Client: My target is a DUF6916 family protein from Methylovulum miyakonense: MLDTVCAQNFNPHIGKACRLSHPDGLSFDLVIDSVTETPKLQRPQDIRTPFSVLLTGDLTASFHLGTFTIEVDGATFLSDVYIERVAPPWGLEPDKAFYQIIFN

The starting design is a 93-residue minibinder: GVDLYKAKEALKELLNELGLKPKYKKKVDKLLDQIGKVAEEEDDLVDKINGFFDILNGLREVAAEADPEDVAKIAEIRLRFNAVINRMIPELN

How does it sit?

Consultant: All structures and binding effects here are computed, and however plausible, none is measured. On binder helix 3, Val46, Ile49 and Asn50 meet target Leu41, Phe53 rests on target Ile102, and Asp54 pairs with target Arg43. Helix 4 runs from the target's His64 and Leu65 across its Tyr82, Glu84, Val86 and Gln100, ending by its Lys40.

Client: What does F53W do in helix 3?

Consultant: It ranks worse. The binder's Phe53 packs against target Ile102, and tryptophan also reaches target Leu41 and Asn104. That broader contact does not explain the decline.

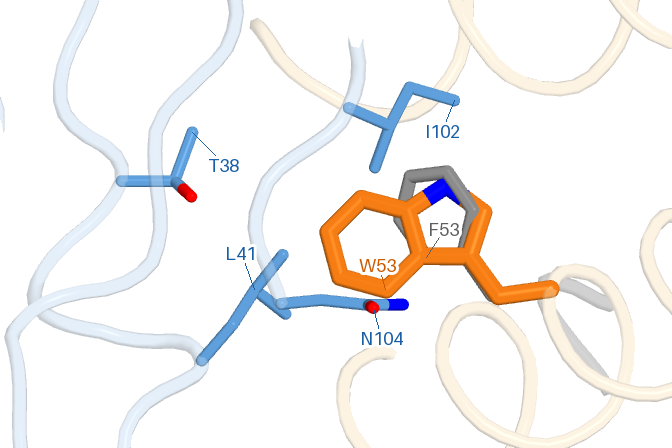
F53W beside target Leu41, Ile102 and Asn104, with the old side chain gray, the new one orange and target residues blue. Only one of the repeated predictions is pictured each time, with dashes for its possible hydrogen bonds; a bond that most other predictions lack is treated as absent in the text.

Client: And L56V, on the same helix?

Consultant: That candidate ranks far worse, with no reliable bound arrangement predicted. Binder Leu56 only grazes target Glu84 and Ile102, so the cause may lie within the binder: valine is shorter and less suited to a helix.

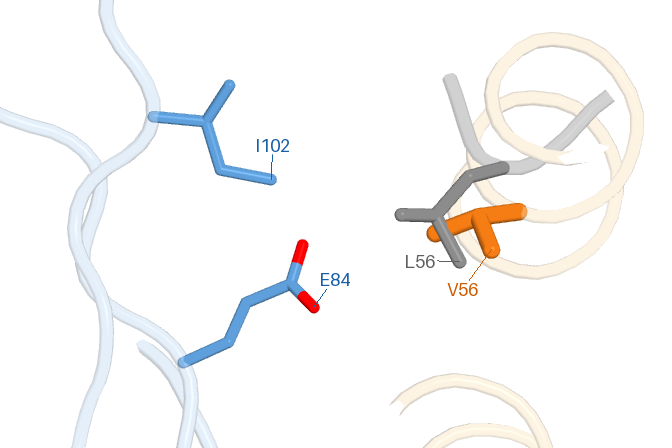
L56V with target Glu84 and Ile102.

Client: How about V46A, earlier in helix 3?

Consultant: It ranks better and becomes the parent. Valine lies against target Leu41, whereas alanine just brushes Lys40 and Leu41. That packing seems dispensable, and alanine's preference for helices may help.

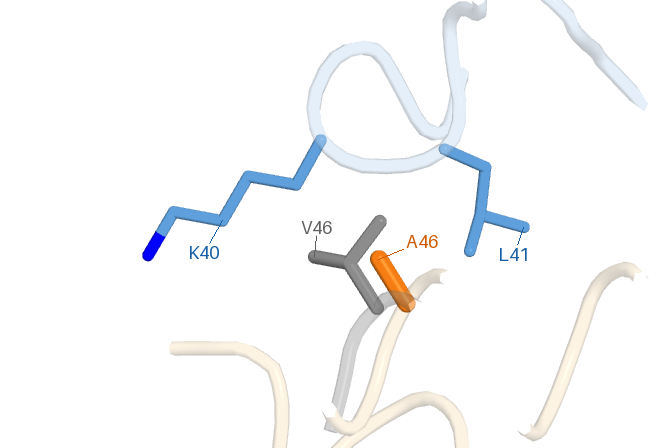
V46A with target Lys40 and Leu41.

Client: What about I49V+F53I+R60F, all in helix 3?

Consultant: Together they rank far worse. Val49 still meets target Leu41, but Ile53 trades target Ile102 for Asn104. Phe60 keeps arginine's contact with target Tyr82 and adds Leu65, Gly66 and Glu84, while binder Arg78 loses hold of Tyr82. No single substitution can be blamed.

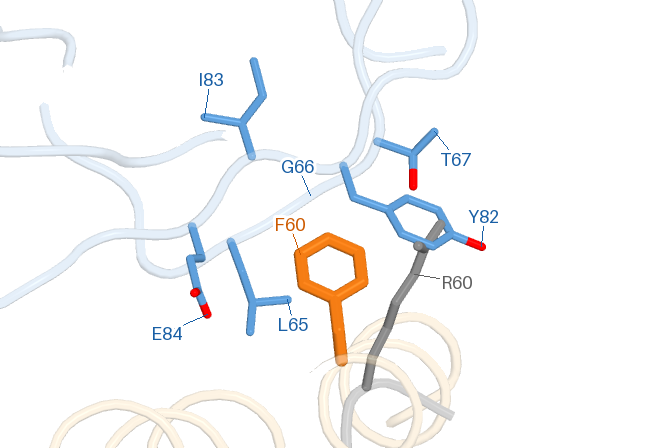
R60F with target Leu65, Gly66, Tyr82 and Glu84.

Client: How does R78T fare in helix 4?

Consultant: It ranks about level, so the parent stays. Arginine hydrogen-bonds to target Tyr82 and forms a salt bridge with Glu84; threonine merely skims Leu65 and Glu84. Binder Ala63 and Ala75 now settle against target Leu65, perhaps compensating.

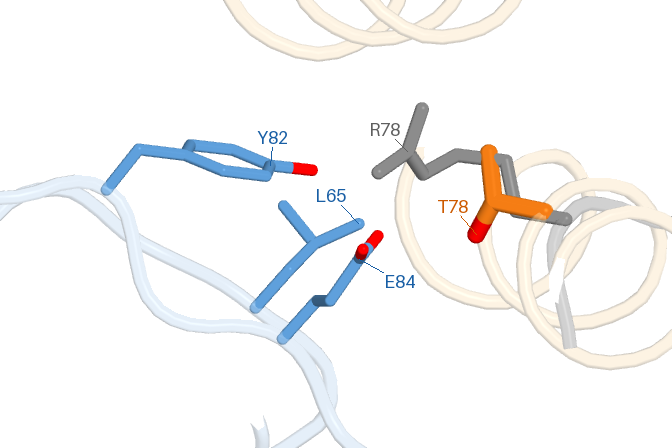
R78T with target Leu65, Tyr82 and Glu84.

Client: And F53I+N82V+L92F, across helices 3 and 4?

Consultant: This ranks far worse, and no dependable complex emerges. In the parent, Phe53 covers target Ile102, Asn82 hydrogen-bonds to target Gln100, and Leu92 nestles against target Lys40 and Leu41. Valine's side chain cannot make that hydrogen bond, but any of the substitutions could be responsible.

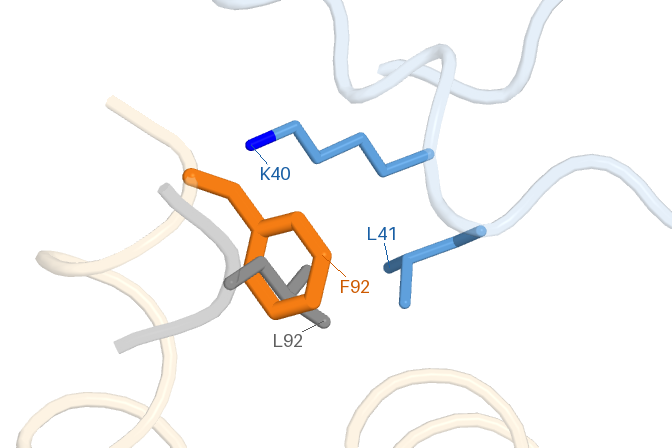
L92F with target Lys40 and Leu41.

Client: What happens with F53L+D54E+I89Q, on the same helices?

Consultant: The candidate ranks far worse. Glu54 preserves the salt bridge to target Arg43, and Gln89, like isoleucine, hardly reaches target Thr38. Leu53 makes only glancing contact with target Ile102 and its neighbours. Losing the aromatic ring is a plausible cause, though it is not isolated.

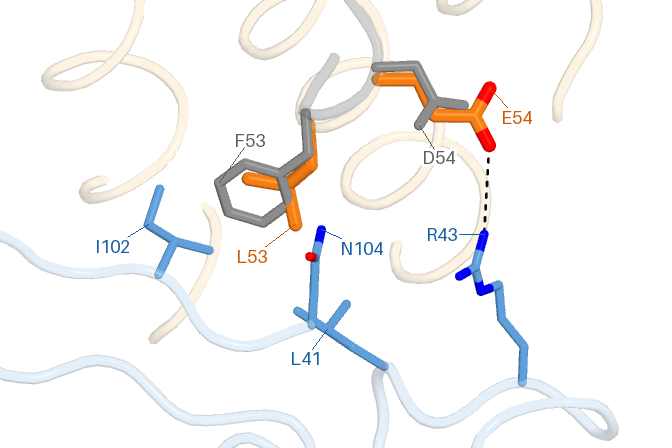
F53L and D54E with target Leu41, Arg43, Ile102 and Asn104.

Client: What about R78I in helix 4?

Consultant: It ranks far better and is the new parent. Isoleucine gives up arginine's polar bonds and only lightly touches target Leu65, Tyr82 and Glu84. Binder Arg60 takes over the Glu84 salt bridge, while binder Ala75 gains target Leu65 and Leu79 gains target Arg85. Since threonine also removes the charge without benefit, isoleucine's greasier bulk may be what helps its neighbours settle.

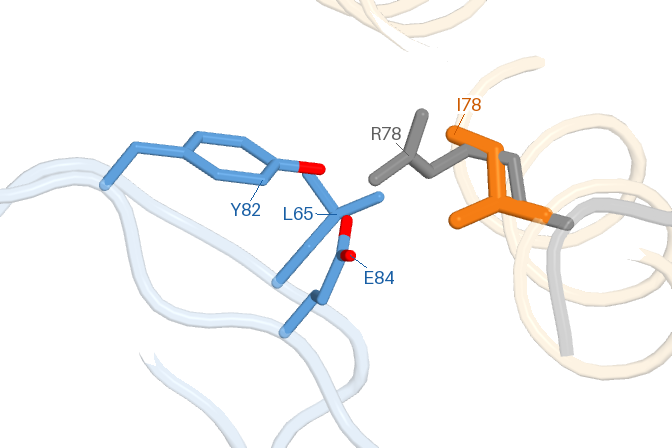
R78I with target Leu65, Tyr82 and Glu84.

Client: And N50H+F53W in helix 3, together with N86H in helix 4?

Consultant: The combination ranks better, and all three carry forward. His50 keeps the hydrogen bond to target Leu41's backbone and the packing against Arg43, but drops the hydrogen bond to Arg43. Trp53 spans target Leu41, Ile102 and Asn104. His86 retains the bond to target Gln100 and adds packing against Val86. Tryptophan alone ranks worse in the starting design, so it may depend on its surroundings, or the histidines may outweigh it.

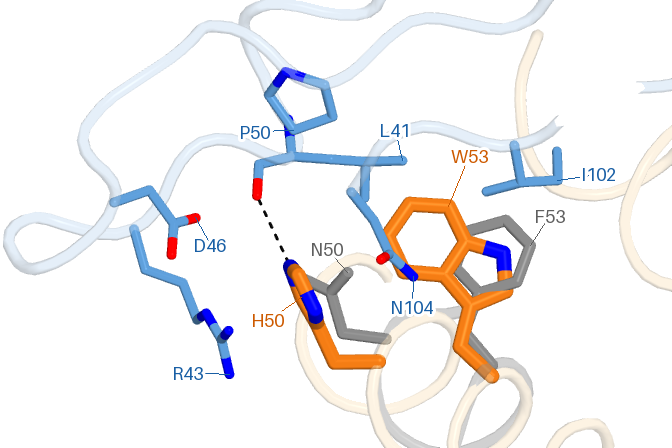
F53W and N50H with target Leu41, Arg43, Ile102 and Asn104.

Client: What does N16D do, over in helix 1?

Consultant: The ranking is essentially unchanged, and the parent stands. Neither residue makes lasting contact with the target, which probably explains why the added charge is tolerated.

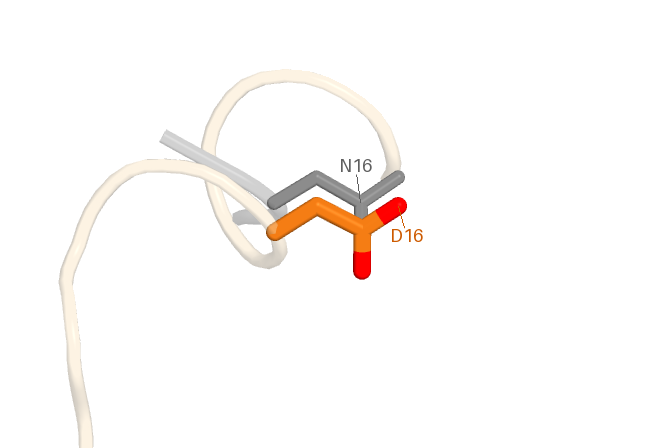
N16D, with no target residue near enough to draw.

Client: How about L79A in helix 4?

Consultant: That one ranks worse. Leucine lies across target Arg85, Val86 and Ala87, while alanine scarcely reaches Arg85. This patch seems to need a sizeable nonpolar side chain to cover it.

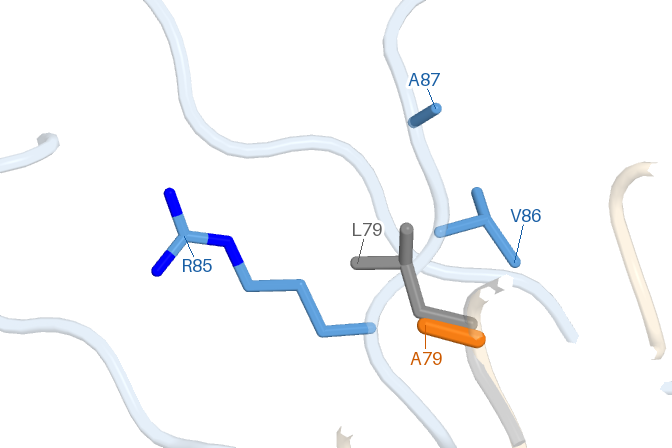
L79A with target Arg85, Val86 and Ala87.

Client: And V71I+A72Y+N82Q, along that helix?

Consultant: As a set they rank far worse. Ile71 stays on target Leu65, and Tyr72 on target His64. Binder Asn82 hydrogen-bonds to target Glu84 and Gln100 and leans on Val86, but the longer glutamine keeps only Glu84. That loss may matter, as may the extra bulk at 71 and 72.

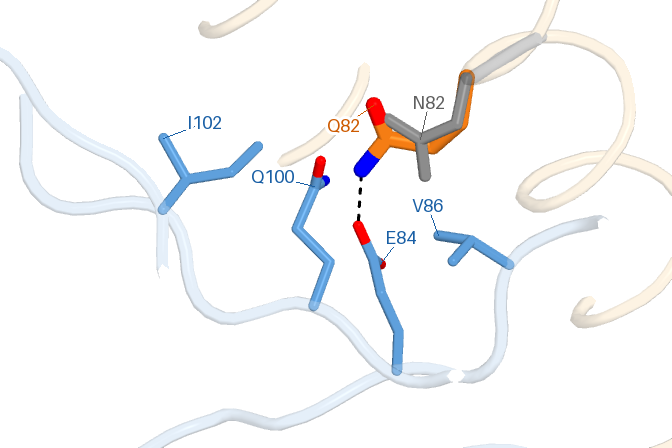
N82Q with target Glu84, Val86 and Gln100.

Client: What comes of L79F in helix 4?

Consultant: It ranks much like the parent, which is retained. Phenylalanine covers the same target stretch as leucine, Arg85 to Ala87. Taken with the alanine result, this suggests that coverage matters and a ring adds little.

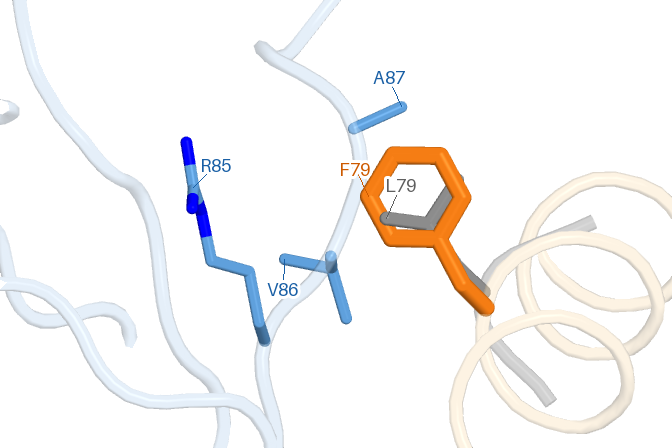
L79F with target Arg85, Val86 and Ala87.

Client: And V71T, near the start of that helix?

Consultant: There is no real change in rank, so valine stays. Threonine has a similar branched shape and also rests against target Leu65, apparently with no penalty for its hydroxyl.

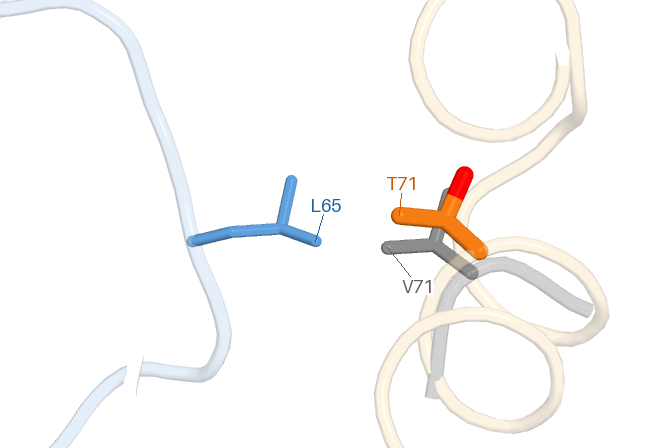
V71T with target Leu65.

Client: What about A75E, a turn further along?

Consultant: It ranks far worse, with no trustworthy docked structure. Binder Ala75 sits close against target His64, and a long, charged glutamate probably cannot fit there or stay hydrated.

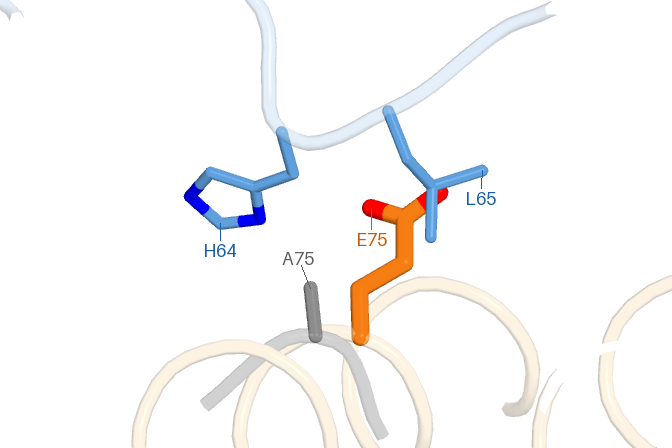
A75E with target His64 and Leu65.

Client: And N93G, at the binder's tail?

Consultant: It ranks about the same and is not kept. Asparagine makes only slight contact with target Lys40, while glycine hydrogen-bonds to it through the backbone. A bond at a flexible chain end may be worth little.

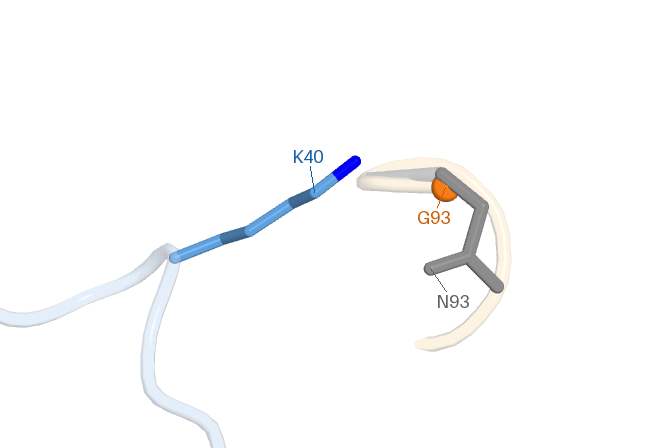
N93G with target Lys40.

Client: Which design comes out best overall?

Consultant: The one carrying V46A+N50H+F53W+R78I+N86H, which ranks far better than the start and has a confidently predicted interface: GVDLYKAKEALKELLNELGLKPKYKKKVDKLLDQIGKVAEEEDDLADKIHGFWDILNGLREVAAEADPEDVAKIAEIILRFNAVIHRMIPELN

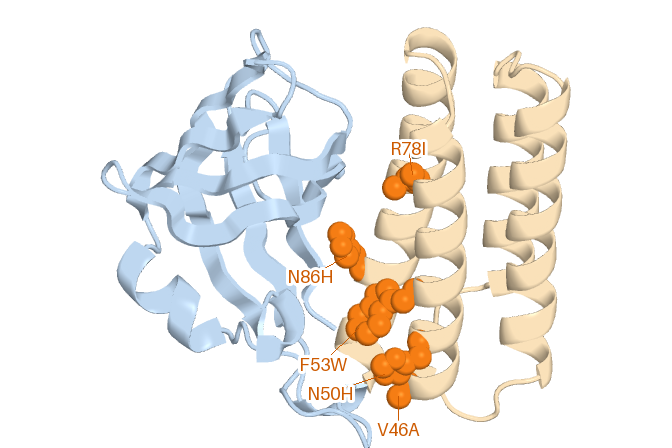
The final complex, with the target pale blue, the binder pale orange and side chains that differ from the start as orange spheres.

Client: So what does this target want from a binder?

Consultant: On helix 3, the predictions favor alanine at 46, leucine at 56 and an aromatic at 53 over target Ile102, though tryptophan succeeds only alongside other substitutions. Binder Ile49, His50 and Leu92 surround target Leu41, and binder Arg60 pairs with target Glu84.

On helix 4, they favor isoleucine at 78, a large hydrophobe at 79 against target Arg85 to Ala87, and a small residue at 75 beside target His64. Valine or threonine at 71 suits target Leu65. Binder Asn82 and His86 supply hydrogen bonds to target Gln100.

Avoid valine at 56, glutamate at 75 and alanine at 79. Be wary of aliphatic residues at 53 and of replacing Asn82, although that evidence comes only from combined substitutions.